An antibody Fv against a RelE/ParE family toxin

An arginine on one of the target's helices stood at the middle of this site, with hydrophobic and acidic side chains around it. The target was a RelE/ParE family toxin of a type II toxin-antitoxin system from an unclassified Butyrivibrio. Every structure and outcome here reflects a model's prediction, and none was measured in a laboratory.

Target sequence: MDNYQIVMTPRARFELEEAFVAILELSASLDIAENYIDSIKNAVDQLSAFPKRGRIRERGEFAGKGYREIYIKEYTVIYRINEQALQIQIVAIKPSSIK

Starting antibody Fv: VH: QVQLVQSGAEVKKPGASVKVSCKASGYSLLPAEIHWVRQAPGQGLEWMGYIAFGSDWAEYNQKFKDRVTMTRDTSTSTVYMELSSLRSEDTAVYYCAREHLLLDFKIYWGQGTLVTVSS VL: DVVMTQSPLSLPVTLGQPASISCRSSQSLLDRDGNTWLHWFQQRPGQSPRRLIYKASNRDSGVPDRFSGSGSGTDFTLKISRVEAEDVGVYYCSQDLKMPITFGGGTKVEIK

Modelled complex:
Amino acid sequence: MDNYQIVMTPRARFELEEAFVAILELSASLDIAENYIDSIKNAVDQLSAFPKRGRIRERGEFAGKGYREIYIKEYTVIYRINEQALQIQIVAIKPSSIK
Amino acid sequence: QVQLVQSGAEVKKPGASVKVSCKASGYSLLPAEIHWVRQAPGQGLEWMGYIAFGSDWAEYNQKFKDRVTMTRDTSTSTVYMELSSLRSEDTAVYYCAREHLLLDFKIYWGQGTLVTVSS
Amino acid sequence: DVVMTQSPLSLPVTLGQPASISCRSSQSLLDRDGNTWLHWFQQRPGQSPRRLIYKASNRDSGVPDRFSGSGSGTDFTLKISRVEAEDVGVYYCSQDLKMPITFGGGTKVEIK
């Protein structure tokens, strides 16, 4: 069993910051925002050993190109598997209400 | 106005660890990424990794994978980079750099910390 | 890893004359949204690095307009239209589209 390295695109890094700020503004609590992002991190980290855990994304942006998605709380993480590099590339982290 | 102040120079023996601090003043580090970049004497720049200051989300250059750890202390606006199992080729100036992806388009650098690894 | 190759390694220039630095990446730096993740840094002697250009062609704030960046895909150029004494230093290109972030080997600009 191969473990995949989790890597982030610039867009995913930007969207992670957006998520943090949104939750911080909504909750007015640093602890809530940090714990929320930790939940996303923990779910993404599991992809290292279980890269195909996310279902194939079939609607909206990134649909139909073999991209996969996982849901954590109110966010969707969109990724693809790079088998040659043994990497999970996180390409977006966006509110689940956005397609 | 934003300043990143790093801890002072260190001399270490091979096999030891070093922990370099990077403290922000003037602005909160949130939301930000703090990157660590090193430069061996007379050499170019080498990226080591980053930590997102709003969380423990970090990515490390696989070259350092089991030897580098980045941590944060939000109460003091400080990030730490710890490099273990030091070798002579780890002798370098270590820079922290702050990037705000949302707020401003400027990147801020610490003054650098010389770590010398010698027997 | 994306390999970044700079040329020349050393660039002696006459004050007031133009200078040009080349950077080539081993993979395209263009993302699906049309952004090019190539950046230019300057390191003056004894100083920390400073970003000059981000996303191939955008000058950072406070950077003089004699600095310009161009290029796309895998081939990029930093130009200094009229070199000044303060432009002495080492220039690095960098990419952050694909982890790990990588730098070119540097181009040392000197006044001759």

Binder residues carry H: for the heavy chain or L: for the light chain, numbered sequentially along each, while target residues have no prefix. At the start, that arginine, R13, formed salt bridges with H:E33, H:E99 and L:D96. Each round altered the running best, initially the starting design.

In round 1, the model output for H:P31A + H:S55D was greatly impaired binding. H:P31 in CDR-H1 had packed on E17 and V21, and H:S55 in CDR-H2 on I37. The variant could not be placed reliably on the target. Alanine may have given up proline's packing and rigidity, or aspartate may have been repelled by E34 and D38, but the two effects could not be separated.

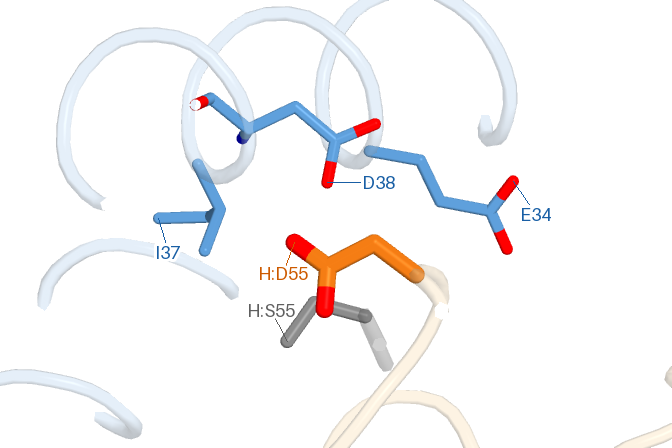
H:S55D overlaid on the earlier pose near E34, I37 and D38, with the old side chain gray, the new one orange and target residues blue. Each close-up shows one of several predicted models, with close polar atoms joined by dashes; only those that persist from model to model count as bonds in the text.

With H:H100E in round 2, predicted affinity rose, and the variant became the running best. This CDR-H3 histidine had only grazed E17, and the glutamate made no lasting target contact. Elsewhere, H:F105 gained packing on F14, and H:P31 replaced H:L30 against F20. The benefit may have come indirectly from the loops resettling, since no contact of the glutamate explained it.

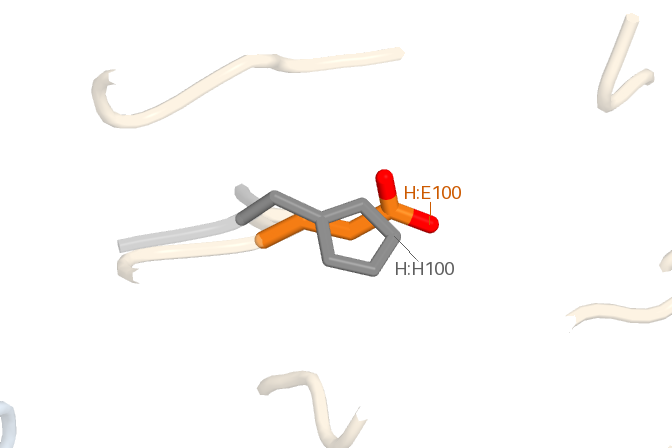
H:H100E, with no target residue near enough to be drawn.

Predicted binding after H:L101M in round 3 was on par with that of the running best, which was kept. Leucine in CDR-H3 had packed on R13, F14 and E17, and methionine covered the same three. A flexible hydrophobic side chain of similar size apparently served equally well.

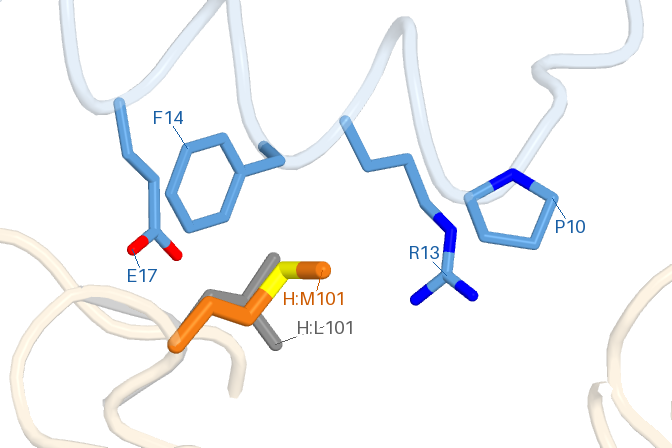
H:L101M beside P10, R13, F14 and E17.

In round 4, the model output for H:A32G + H:F105L was impaired binding. Position H:32 in CDR-H1 only brushed E17 with either residue, but leucine at H:105 lost the phenylalanine's contact with F14. H:L102 also came off E17, which gained contacts from H:A52 and the H:G54 backbone. The loss of aromatic packing was a plausible cause, though glycine could also have loosened its loop.

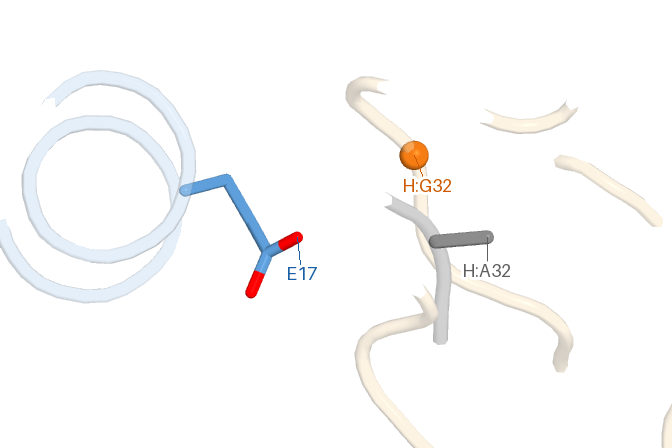
H:A32G beside E17.

With H:E33K in round 5, predicted affinity fell sharply. The CDR-H1 glutamate had formed a salt bridge with R13 while lying near the like-charged E17, and the lysine variant had no dependable pose. Although lysine might have suited E17, it replaced attraction to R13 with repulsion, which suggested that the arginine was the more important neighbor.

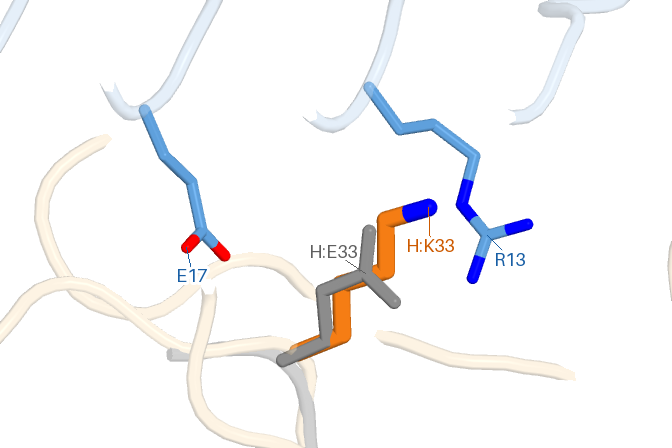
H:E33K overlaid on the earlier pose near R13 and E17.

Predicted binding after H:P31H + L:D96T in round 6 was far worse than that of the running best. H:P31 had rested on E17, F20 and V21, and L:D96 in CDR-L3 had paired with R13. The model settled on no convincing arrangement. Threonine could not preserve the salt bridge, and histidine may have fitted the proline's niche poorly, so either could have been responsible.

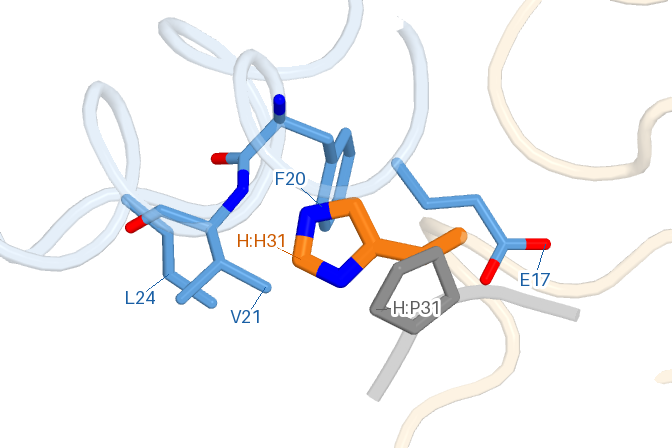
H:P31H overlaid on the earlier pose near E17, F20, V21 and L24.

In round 7, the model output for H:W57Y + H:F105I was severely impaired binding. H:W57 in CDR-H2 had packed on M8, K41 and V44, and H:F105 on F14. Both substitutions shrank a side chain lying on largely nonpolar surface, and the variant could not be positioned with confidence. This round alone could not apportion the loss.

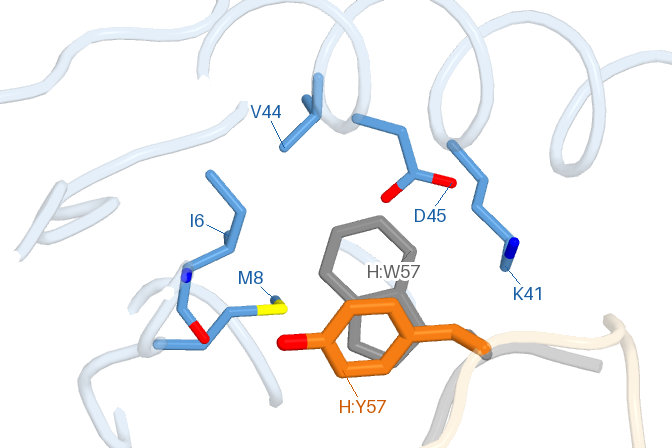
H:W57Y overlaid on the earlier pose near I6, M8, K41, V44 and D45.

With H:Y27V + H:F53P in round 8, predicted affinity stayed about where it was, and neither substitution was carried forward. Position H:27 in CDR-H1 made no stable contact before or after. H:F53 in CDR-H2 had covered L16, E17, F20 and I37, whereas proline reached only E17. H:P31 also lost E17 and V21, while H:L102 gained a backbone hydrogen bond to E17. The contacts did not explain why so much lost packing cost so little.

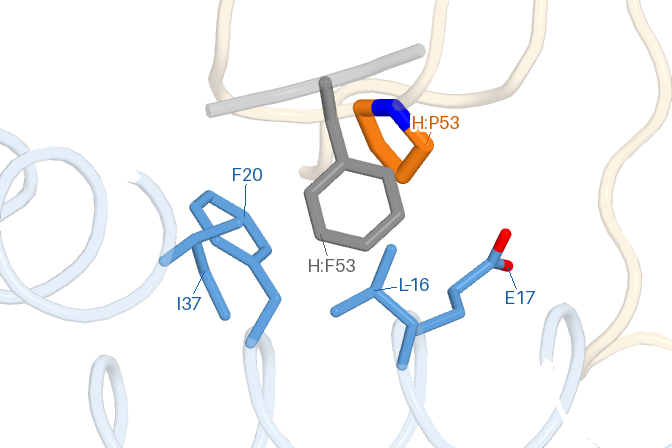
H:F53P beside L16, E17, F20 and I37.

Predicted binding after H:L101I + L:M99N in round 9 was worse than that of the running best. Isoleucine kept E17 but lost the leucine's packing on R13 and F14. In CDR-L3, methionine had lain against R13, whereas asparagine touched V7. H:F105 also left F14, and H:P31 left F20. Isoleucine branches closer to the backbone and asparagine is short and polar, so both may have helped uncover the helix.

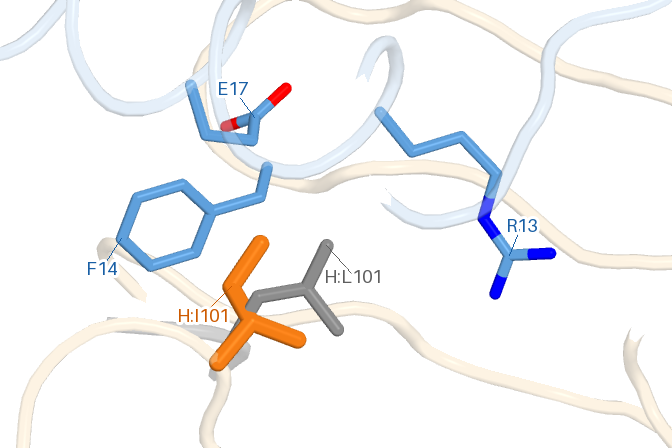
H:L101I beside R13, F14 and E17.

In round 10, the model output for H:W57Y alone was greatly impaired binding. Where tryptophan had spanned M8, K41 and V44, tyrosine left the model without a trustworthy pose. This substitution was therefore sufficient for a loss like that of round 7. Being aromatic was apparently not enough, and the broad double ring was probably needed to bridge the target's strand and helix.

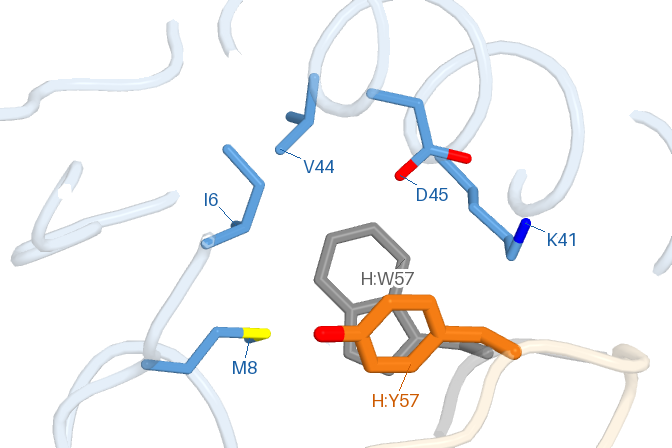
H:W57Y, made alone, overlaid on the earlier pose near I6, M8, K41, V44 and D45.

With H:L29V in round 11, predicted affinity was essentially unchanged, and the running best stayed. This CDR-H1 leucine had only skimmed F20 and L24, and the shorter valine made no persistent contact. Such marginal packing seemed to contribute little.

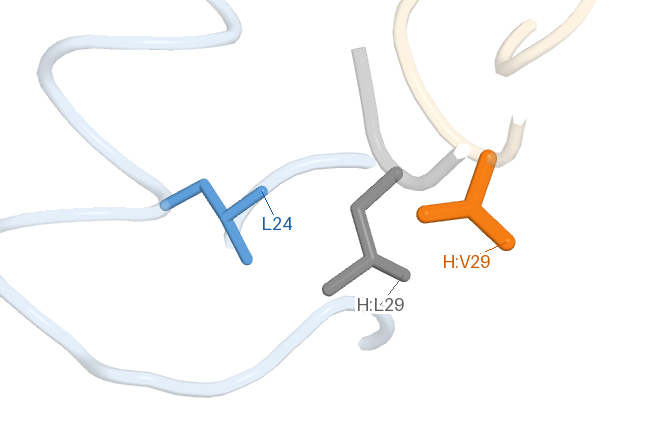
H:L29V beside L24.

Predicted binding after H:L29Y + H:A32V in round 12 was level with that of the running best, so the pair was set aside. Tyrosine reached further than leucine and packed on the target's F20, L24 and L30, while valine, like alanine, hardly touched E17. CDR-H2 gained contacts with L16 and E17, but H:P31 lost F20 and H:L101 lost R13. Gains at the rim may have been offset nearer the center.

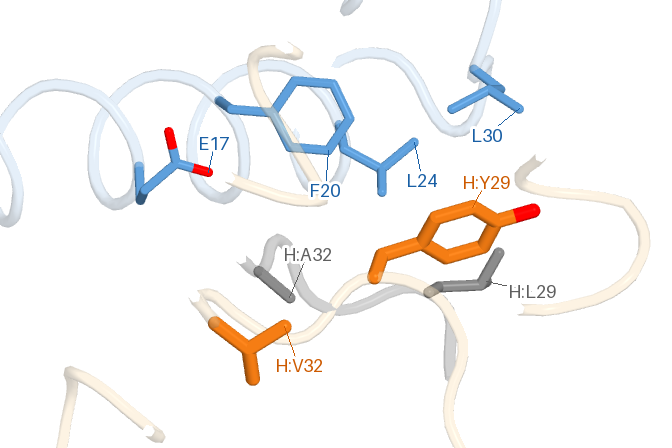
H:L29Y + H:A32V beside the target's E17, F20, L24 and L30.

In round 13, the model output for H:Y50R was strongly impaired binding. The CDR-H2 tyrosine had packed on R13. Arginine still did so, but brought its own positive charge close, while L:M99 lost R13 and H:F105 lost F14. Repulsion was the likely cause, and a new hydrogen bond from H:T74 to E34 did not make up the loss.

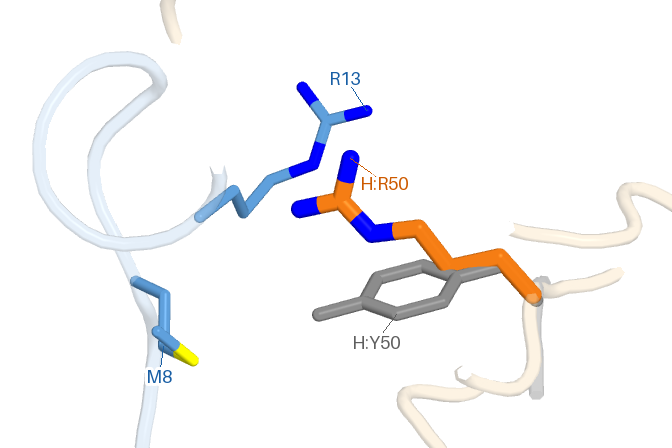
H:Y50R beside M8 and R13.

With H:L101K + L:R32Y in round 14, predicted affinity held roughly steady, and the running best was retained. Lysine preserved the leucine's packing on R13, F14 and E17 and made a backbone hydrogen bond to E17, though its charge lay near R13. In CDR-L1, arginine had packed only on F62. Tyrosine added packing on T9, R11 and V91, with hydrogen bonds to T9 and the V91 backbone. Those gains may have masked a charge penalty, or the flexible lysine may simply have been tolerated.

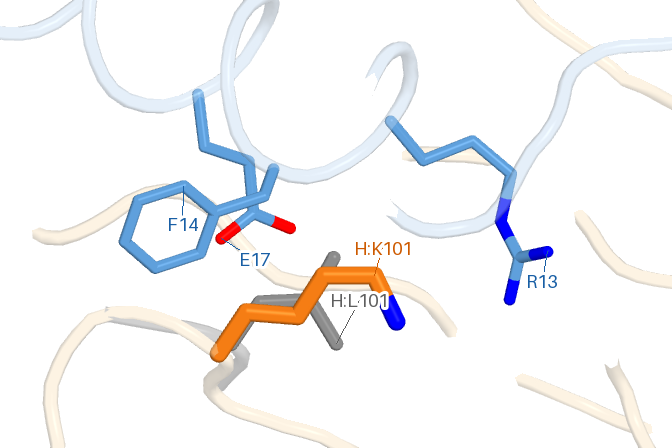
H:L101K beside R13, F14 and E17.

Predicted binding after H:A52F + H:D56S in round 15 was better than that of the running best, and both CDR-H2 substitutions were kept. Alanine had made no consistent contact, whereas phenylalanine packed on L16, E17, F20 and I37, the patch previously covered by H:F53. Aspartate had just grazed K41, whereas serine hydrogen-bonded to D38 through both backbone and side chain. Filling a nonpolar patch and offering a hydroxyl to an acid both made chemical sense, but neither was tested alone.

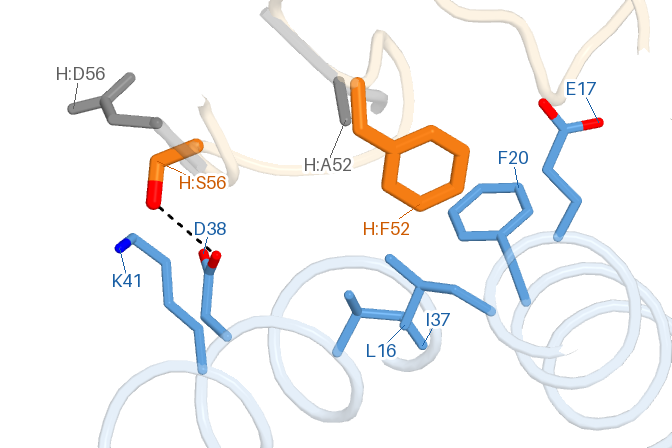
H:A52F + H:D56S beside L16, E17, F20, I37, D38 and K41.

The overall best design thus carried H:H100E + H:A52F + H:D56S. It had a confidently modelled interface and was predicted to bind far better than the starting design.

Final sequence: VH: QVQLVQSGAEVKKPGASVKVSCKASGYSLLPAEIHWVRQAPGQGLEWMGYIFFGSSWAEYNQKFKDRVTMTRDTSTSTVYMELSSLRSEDTAVYYCAREELLLDFKIYWGQGTLVTVSS VL: DVVMTQSPLSLPVTLGQPASISCRSSQSLLDRDGNTWLHWFQQRPGQSPRRLIYKASNRDSGVPDRFSGSGSGTDFTLKISRVEAEDVGVYYCSQDLKMPITFGGGTKVEIK

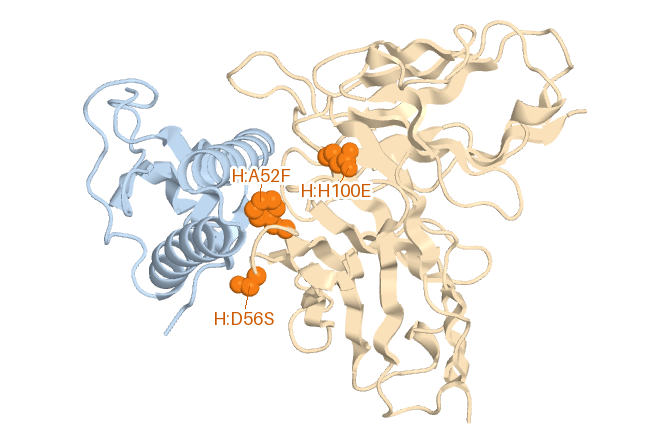
The whole final complex, with the target pale blue, the binder pale orange and side chains that differ from the start as orange spheres.

The predictions favored a binder that met R13 with acidic side chains at H:33, H:99 and L:96, and with uncharged packing from H:Y50 and L:M99. Among those acids, only H:E33 was tested alone. They also favored tryptophan at H:57 across M8, K41 and V44, and leucine or methionine at H:101 against R13, F14 and E17. Glutamate was preferred to histidine at H:100, apparently for indirect reasons.

Evidence from paired substitutions supported proline at H:31, phenylalanine at H:105 against F14, and phenylalanine at H:52 over L16, F20 and I37 together with serine at H:56 beside D38. Extra packing at the rim from H:29 or L:32 brought no net predicted gain in the pairs tried. The clearest things to avoid, according to the predictions, were a positive charge at H:33 or H:50, next to R13, and shrinking H:W57 even to tyrosine.